User: The target is an Actinomycetes protein described as associated with RNases G and E, and the binder is a 74-residue minibinder.

The target sequence is: MRIGVQKGKWPLPGTNAPRLAAEWDARILGADEFGTWLFSREGEVHRKADGTSVTLPSDGVQLLPRDGWWAAWWWRNDRWIGVDICTPPTLGVSGWSYIDLELDLVRFADGTVLLVDEEEFEQTVAECMVPQAVITAARTAASDLQTRLASATEPIIPRGWEWLKRA

The starting binder is: LGNFKVLELKLKGDKATVYAFHKSDAFDKQISKLVHAYLYKEGYKATNVSVELLSKNGSSANYKVKAKIRPAKQ

A model of the two together, with the target as the first chain:
């Protein structure tokens, strides 16, 4: 079964609606105690609002957590994990949606964990006048996930590889 | 880093230029994150990372990646 996913950007000052940044269709794999798992296949196209597209260079699974200010990807190429810090993903009439807050984490196959795109986050905060509660939630989620992804016992790490193996 | 290799690192002041190769198809965002990791292992925290595709041969490609840097470890 397939479902739509829409990733947005925080609204510019004076507007009330998030801007569309990207959209795609994904296959629903299932759910577990961590959330909903979606699959995207190498060669599938993610459409961007600027009229360009990204052709996926790899198979990947995405975790949309039950409660959390993030969404995470496990990518088969180079076996890396990418985390988008975002508003909590919500399921609506058109599928899943969340607002990307421009702050990312990455965990590589060798276990290196980095927080990246801090400059994009600071720029977004300033330009869009992001509310303090959202800034705090984003920074808390980033700090928590950074600690979790660095832990040898973090259960979502092997769980995502298991979902990807079965997809 | 089987698929990713840094060919050259140029440092000038608070700026870095990384010339890199990736064997297979990759997101520009993935290249950016790999360069962040490389620079961190070299002792730098990178910001304002930009990725420029220099050449492509099938699935493999060469990139020029610019960044602003600061010491990561004191």
């Amino acid at each position: 079964m397939r479902i739509g996913v829409q990733k947005g950007k925080w609204p510019l000052p004076g507007t009330n609606a998030p801007r569309l940044a990207a959209e795609w269709d994904a296959r629903i794999l299932g759910a577990d105690e961590f959330g909903t798992w979606l699959f995207s296949r190498e060669g599938e196209v993610h459409r961007k609002a600027d009229g360009t597209s990204v052709t996926l260079p790899s198979d990947g699974v995405q975790l949309l957590p039950r409660d959390g200010w993030w969404a995470a990807w496990w990518w088969r190429n180079d076996r890396w994990i990418g985390v988008d810090i975002c508003t909590p993903p919500t399921l609506g009439v058109s599928g899943w949606s969340y607002i990307d807050l421009e702050l990312d984490l990455v965990r590589f196959a060798d276990g290196t964990v980095l927080l990246v795109d801090e400059e994009e986050f600071e720029q977004t905060v300033a330009e869009c006048m992001v509310p303090q509660a959202v800034i705090t939630a984003a920074r808390t989620a980033a700090s928590d996930l950074q600690t979790r992804l660095a832990s040898a016992t973090e259960p979502i790490i092997p769980r995502g590889w298991e979902w990807l193996k079965r997809a | 880093l089987g698929n990713f290799k840094v060919l050259e690192l140029k440092l000038k002041g608070d700026k870095a230029t990384v010339y890199a190769f990736h064997k297979s198809d990759a997101f520009d965002k993935q290249i950016s994150k790999l360069v962040h990791a490389y620079l961190y292992k070299e002792g730098y925290k990178a910001t304002n990372v930009s990725v420029e595709l220099l050449s492509k041969n099938g699935s493999s490609a060469n990139y020029k990646v610019k960044a602003k840097i600061r010491p990561a470890k004191q």

What is the site like?

Expert: The target's strands offer a hydrophobic surface that includes Trp75, Trp80, Val106, Phe108 and Leu114, along with acidic residues such as Asp78, Asp104, Asp110 and Glu118 in and around them. The binder meets it with its first helix, nearby loops and strands. All structures and outcomes here are a model's predictions, not laboratory measurements. Each candidate carries substitutions in the binder and is compared with the reference, the best design so far.

User: What happens with leucine in place of Asn3 and tyrosine in place of Lys41?

Expert: Computed binding goes down sharply. In the reference, loop residue Asn3 hydrogen-bonds to target Asp78, and helix residue Lys41 forms a salt bridge with target Asp110. Leucine's side chain cannot hydrogen-bond and tyrosine is uncharged, so either loss may matter, but the candidate cannot be placed reliably.

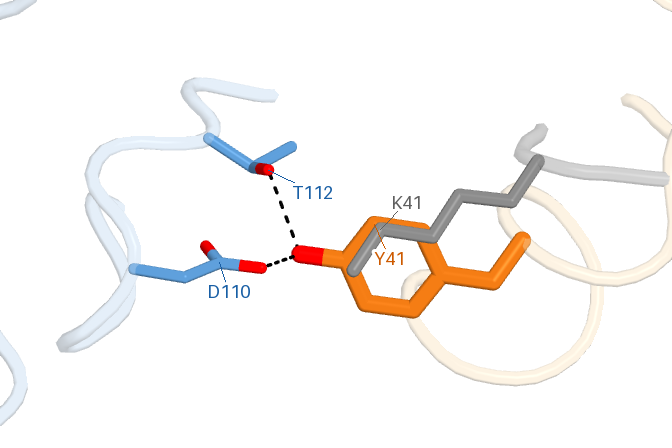
Tyrosine in place of Lys41, with the old side chain gray, the new one orange, and target Asp110 and Thr112 blue. These views use one predicted model apiece and draw its polar contacts as dashes; a bond that most other predictions lack is treated as absent in the text.

User: And glutamate in place of Tyr40, with leucine in place of Lys41?

Expert: This candidate is predicted to bind far worse, with no trustworthy bound arrangement. The helix gives up a ring resting on target Leu114 and the charge paired with target Asp110. Adding an acid near an acidic surface may also hurt.

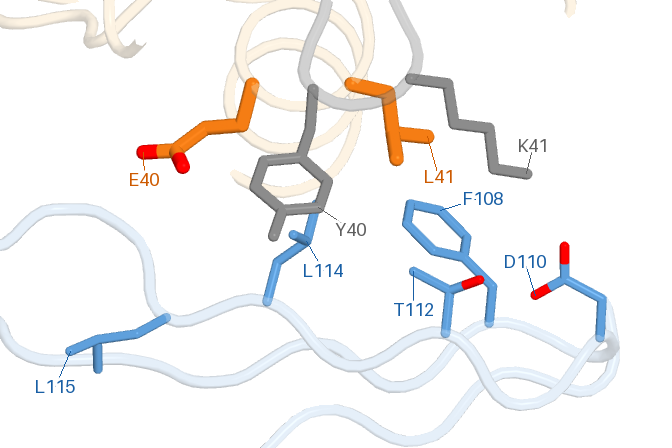
Glutamate in place of Tyr40 and leucine in place of Lys41, near target Asp110 and Leu114.

User: What about isoleucine in place of Ala37?

Expert: It is predicted to boost binding greatly, and becomes the reference. From the helix, alanine touches only target Phe108, while isoleucine also reaches the target's Val106, Thr112 and Leu114. In this setting, fuller hydrophobic packing probably outweighs the loss of binder Lys29's salt bridge to target Asp104.

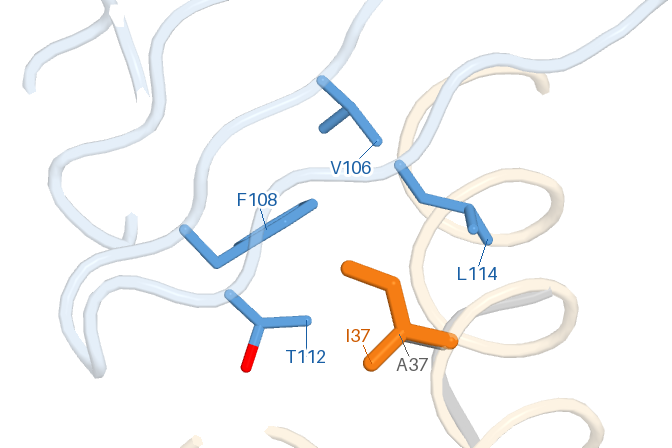
Isoleucine in place of Ala37, with target Val106, Phe108, Thr112 and Leu114.

User: How about lysine in place of Leu1, serine in place of Asp25 and arginine in place of Lys33?

Expert: The candidate is inferior by the score. Arg33 packs more widely and adds a salt bridge to target Asp117, Lys29 regains target Asp104, and Ser25 keeps the loop's contacts with target Pro57 and Asn77. However, Lys1 loses leucine's packing against target Phe108 and Asp110. That may be the cost, though no substitution is isolated.

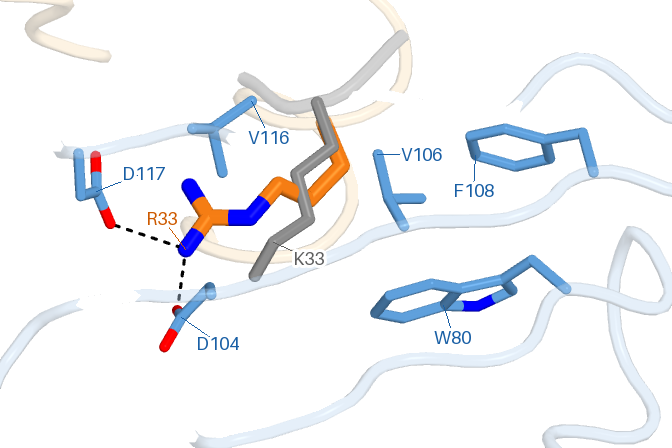
Arginine in place of Lys33, with target Trp80, Asp104 and Asp117.

User: What does asparagine in place of Phe27 do?

Expert: It is predicted to diminish binding severely. Phe27 extends from a loop into the target's Val54, Leu56, Pro57, Trp75 and Trp80. A small polar amide presumably cannot fill that hydrophobic pocket, and the binder's position becomes uncertain.

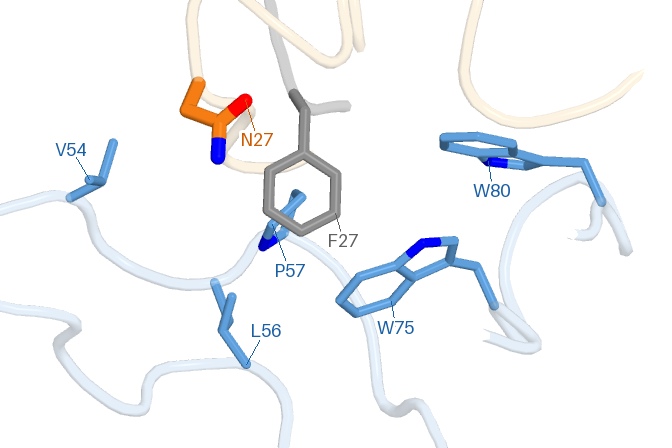
Asparagine in place of Phe27, with target Val54, Leu56, Pro57, Trp75 and Trp80.

User: And serine in place of Gln30, with phenylalanine in place of His36?

Expert: Computed binding goes down steeply, and no dependable complex emerges. In the reference helix, Gln30 hydrogen-bonds to target Asn77 and Asp78 and lies against target Trp80, while His36 touches target Val116. Serine may be too short for those bonds, but the phenylalanine could also contribute.

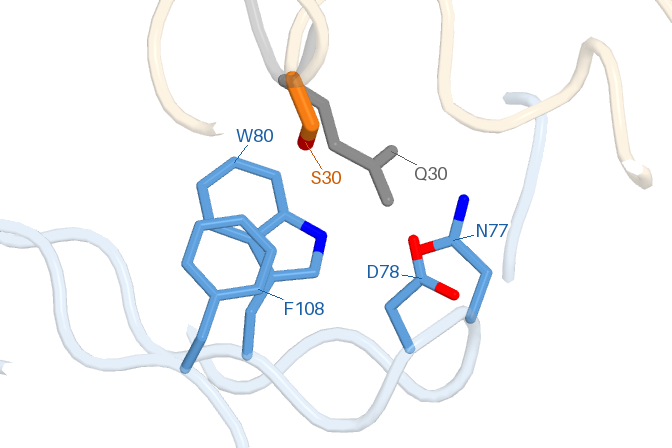
Serine in place of Gln30, laid onto the reference pose beside target Asn77, Asp78 and Trp80.

User: What about methionine in place of Phe27?

Expert: It is far inferior by the score. Within the target's pocket, methionine retains only Val54. Binder Gln30 gains a contact with target Pro57, but binder Asn3 and Asp25 lose their hydrogen bonds. Hydrophobicity alone seems insufficient here; the flat ring may also help seat the loop.

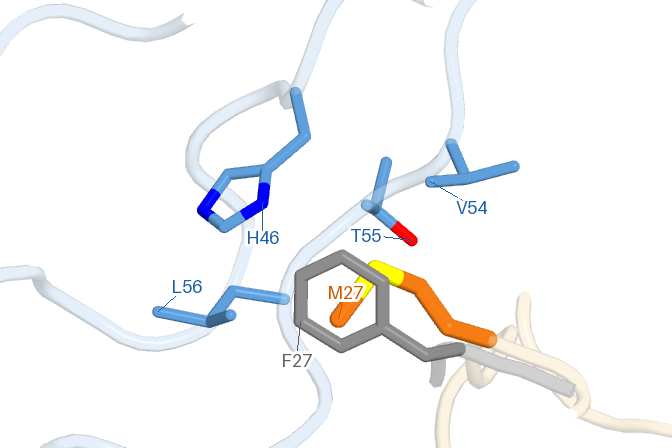
Methionine in place of Phe27, with the old binder laid onto the new pose near target Val54 and Leu56.

User: How do histidine in place of Asn3 and alanine in place of Asp25 fare?

Expert: Together they are predicted to diminish binding greatly. His3 hydrogen-bonds to target Asn77 and Asp78, but Ala25 only grazes target Pro57 and loses the backbone bond to Asn77. Binder Phe27 also leaves target Trp75 and Trp80, which plausibly costs more than the new contacts repay.

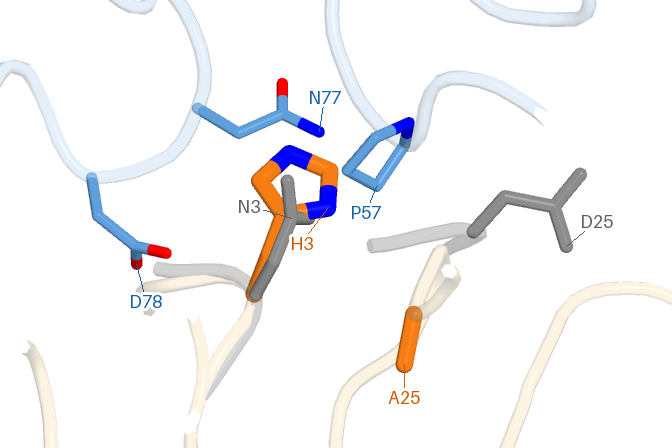
Histidine in place of Asn3 and alanine in place of Asp25, with the old binder laid onto the new pose near target Pro57, Asn77 and Asp78.

User: Consider histidine in place of Asn3, serine in place of Ile37 and methionine in place of Lys45.

Expert: That candidate is predicted to bind far worse, and its contacts cannot be read reliably. It alters the partner of target Asp78, removes isoleucine's hydrophobic bulk, and gives up a strand lysine that engages target Glu118 and the backbone of target Leu115. Any of these could be responsible.

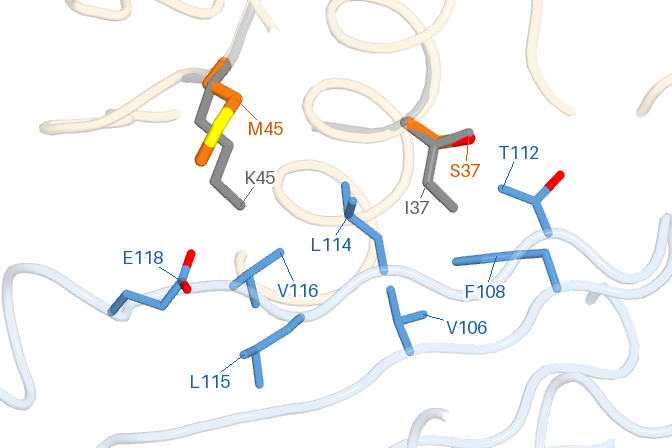
Serine in place of Ile37 and methionine in place of Lys45, laid onto the reference pose near target Phe108, Leu115 and Glu118.

User: And glycine in place of Asn3, methionine in place of Phe27 and asparagine in place of His36?

Expert: Computed binding goes down heavily, without a credible docked position. Methionine at 27 is already damaging alone, so the effect of disturbing the contacts with target Asp78 and Val116 remains unclear.

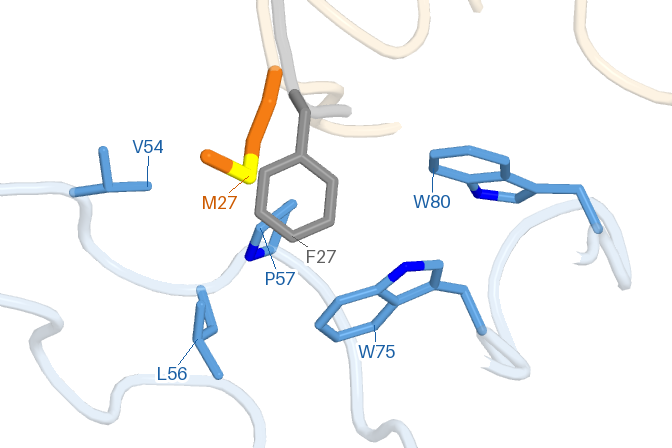
Methionine in place of Phe27, laid onto the reference pose among target Pro57, Trp75 and Trp80.

User: What about tyrosine in place of Lys33 and serine in place of Thr47?

Expert: This candidate is superior by the score and becomes the reference, retaining Ile37. On the helix, Tyr33 trades a salt bridge with target Asp104 for a hydrogen bond, and extends its packing from target Trp80 and Val106 to Phe108 and Val116. A ring tipped with a hydroxyl seems suited to that mixed surface. On the strand, Ser47 keeps touching target Glu119 and adds a hydrogen bond to it, so either substitution may help.

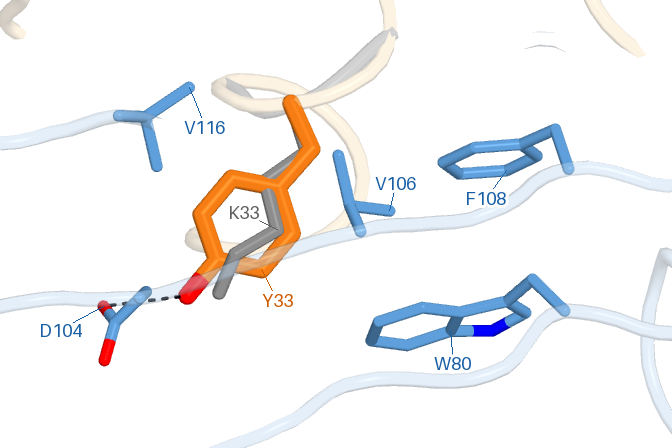
Tyrosine in place of Lys33, with target Trp80, Asp104, Val106, Phe108 and Val116.

User: How about phenylalanine in place of Tyr40, serine in place of Lys41 and arginine in place of Asn48?

Expert: The candidate is predicted to bind worse. Where Asn48 only brushes target Glu120, Arg48 makes a backbone hydrogen bond to it and also bonds to target Gln123. But positions 40 and 41 let go of target Leu114 and Asp110, and binder Lys45 loses its bond to target Leu115. The losses apparently outweigh the gains.

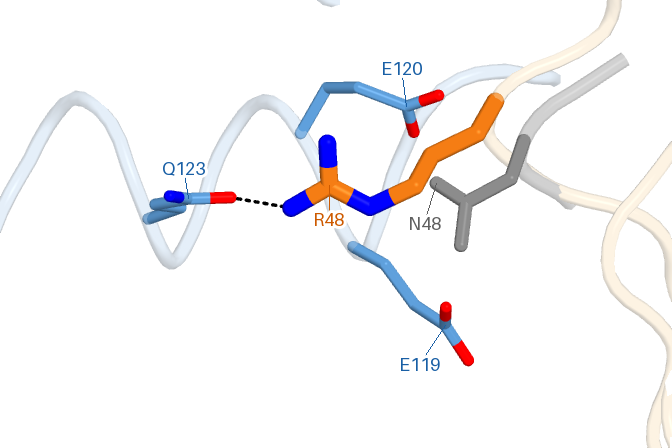
Arginine in place of Asn48, with target Glu119, Glu120 and Gln123.

User: What does leucine in place of Tyr40 do?

Expert: Computed binding is essentially unchanged, so the reference stays. Leucine only skims target Leu114, and some other contacts lapse, including binder Lys41's salt bridge, while binder Asn48 gains a backbone bond to target Glu120. The ring at 40 appears dispensable.

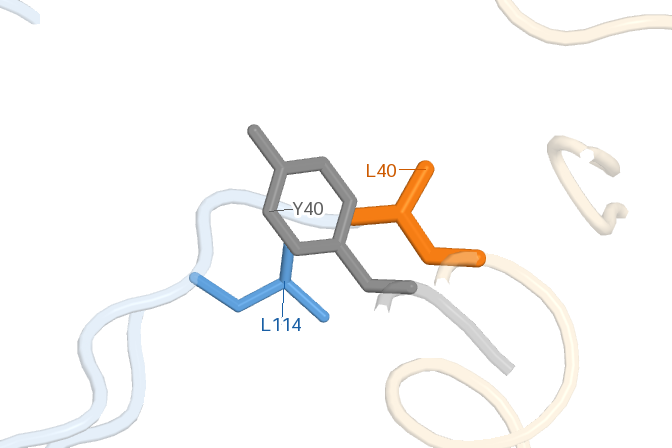
Leucine in place of Tyr40, beside target Leu114.

User: And aspartate in place of His22?

Expert: It is far inferior by the score, leaving the binder's placement unresolved. His22, on the second strand, hydrogen-bonds to target Asp78. Aspartate would set one negative charge against another, probably turning attraction into repulsion.

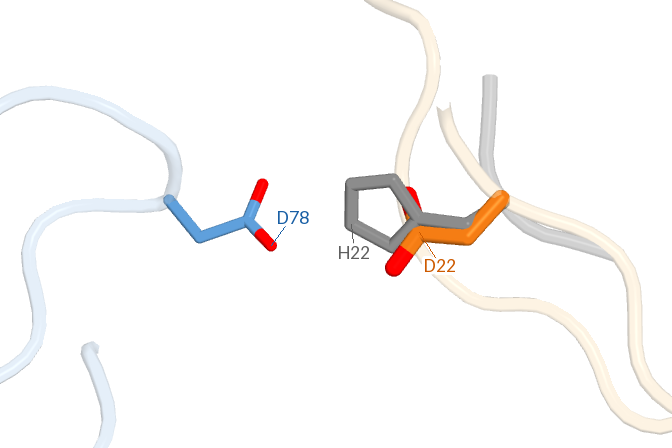
Aspartate in place of His22, laid onto the reference pose beside target Asp78.

User: What happens with alanine in place of Ile37, leucine in place of Tyr40 and asparagine in place of Lys73?

Expert: Computed binding goes up, and all three substitutions enter the reference. The contacts do not explain why. Ala37 keeps only target Phe108, Leu40 hardly meets target Leu114, and position 73 has no stable contact before or after. Binder Asn48 gains a backbone bond to target Glu120, but binder Lys41 and Lys45 each lose a polar contact. Isoleucine's earlier advantage may depend on its neighbours, since Tyr33 now covers some of the same surface.

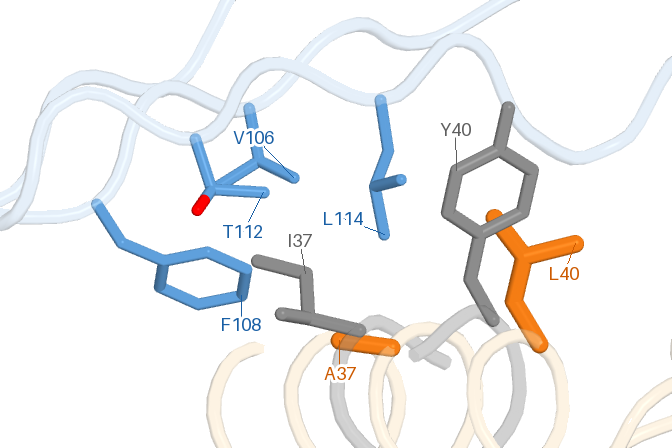
Alanine in place of Ile37 and leucine in place of Tyr40, with target Phe108, Thr112 and Leu114.

User: Consider proline in place of Asp25, glutamine in place of Phe27 and phenylalanine in place of Gln30.

Expert: The candidate is about level by the score, and the reference stands. Pro25 preserves the contacts with target Pro57 and Asn77 while removing a negative charge near target Glu42. Gln27 keeps only target Pro57 and Trp75. Phe30 gives up hydrogen bonds but lies against target Asp78, Trp80 and Phe108, and binder Ser24 now bonds to Asp78. These changes may compensate for the missing ring at 27.

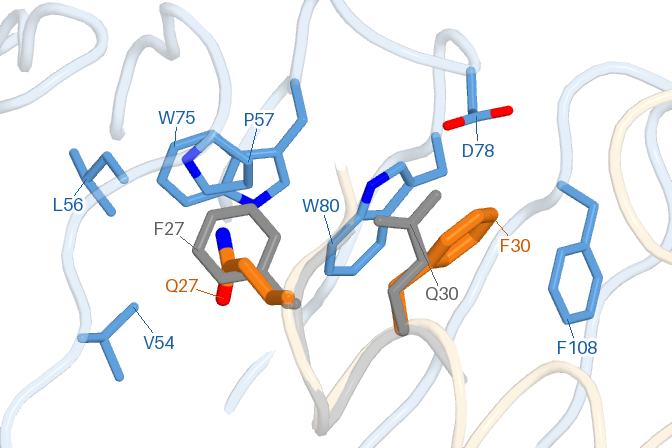
Glutamine in place of Phe27 and phenylalanine in place of Gln30, with target Pro57, Trp75, Trp80 and Phe108.

User: What about asparagine in place of Phe27, arginine in place of Lys29 and proline in place of Leu40?

Expert: This is predicted to diminish binding greatly. Asn27 touches only target Pro57, while Arg29 reproduces lysine's salt bridges to target Asp84 and Asp104. Pro40 makes no lasting contact and may distort the helix. The vacated pocket is a likely cause, given asparagine's earlier result alone.

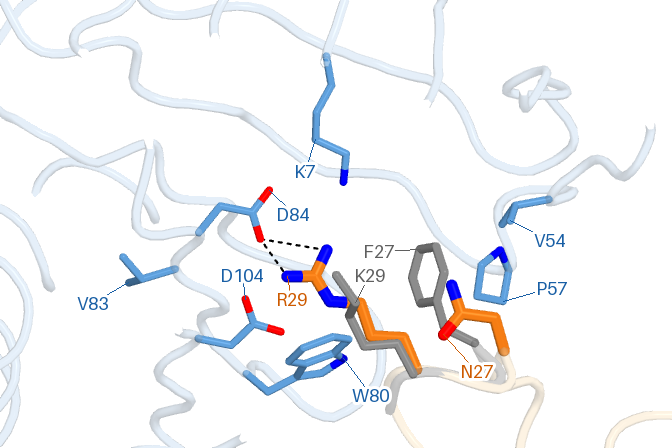
Asparagine in place of Phe27 and arginine in place of Lys29, with target Pro57, Asp84 and Asp104.

User: And glutamine in place of Asp25, tyrosine in place of Phe27 and threonine in place of Lys68?

Expert: The candidate is predicted to bind worse. Tyr27 keeps most of the pocket but loses target Leu56. Gln25 loses the backbone bond to target Asn77, binder Gln30 also releases that residue, and Thr68 drops a faint contact with target Glu119. A less well seated loop is plausible, though the effects cannot be separated.

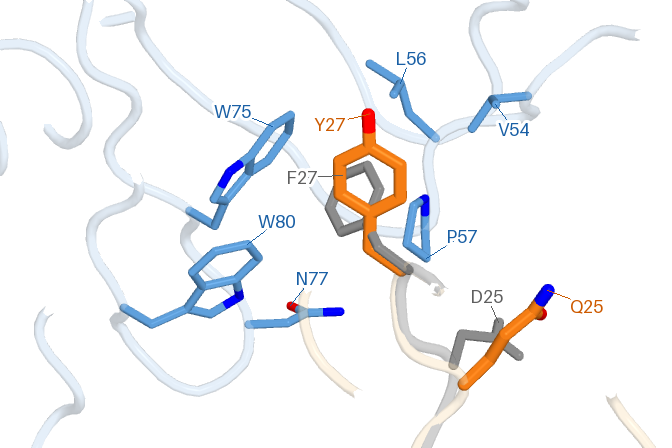
Tyrosine in place of Phe27 and glutamine in place of Asp25, with target Leu56, Pro57, Asn77 and Trp80.

User: Which design is best overall?

Expert: It has tyrosine in place of Lys33, leucine in place of Tyr40, serine in place of Thr47 and asparagine in place of Lys73, with position 37 back at alanine. It is predicted to bind far better than the start, and its interface is modelled with confidence.

Its sequence is: LGNFKVLELKLKGDKATVYAFHKSDAFDKQISYLVHAYLLKEGYKASNVSVELLSKNGSSANYKVKAKIRPANQ

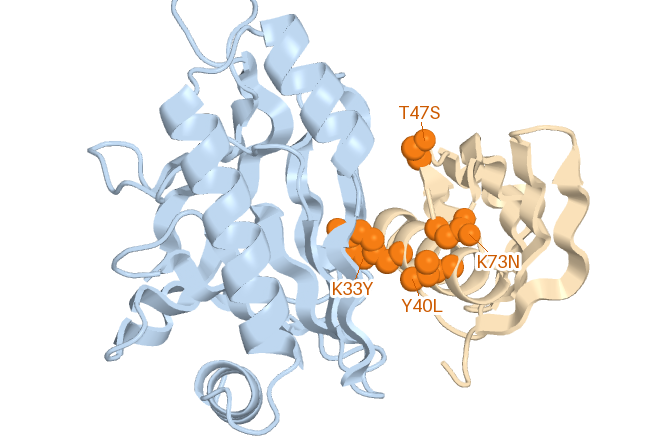
The whole final complex, with the target pale blue, the binder pale orange, and side chains that differ from the start as orange spheres.

User: What does this target want from a binder?

Expert: The predictions favor aromatic packing surrounded by partners for the target's acids. Binder Phe27 fills the pocket by target Trp75 and Trp80, while binder Tyr33, introduced together with Ser47, covers the adjoining hydrophobic surface and bonds to target Asp104. Binder position 37 suits a nonpolar side chain facing target Phe108, with the preferred size apparently depending on context.

Around that core, they favor hydrogen-bond donors at binder positions 3, 22 and 30 for target Asp78, positive charges at 29 and 45 for target Asp84, Asp104 and Glu118, and a small hydroxyl at 47 for target Glu119. Position 40 accepts leucine or tyrosine.

They disfavor aspartate at 22, and replacing Phe27 without compensating changes nearby. Glutamate or proline at 40 also looks risky, although each appears only alongside other substitutions.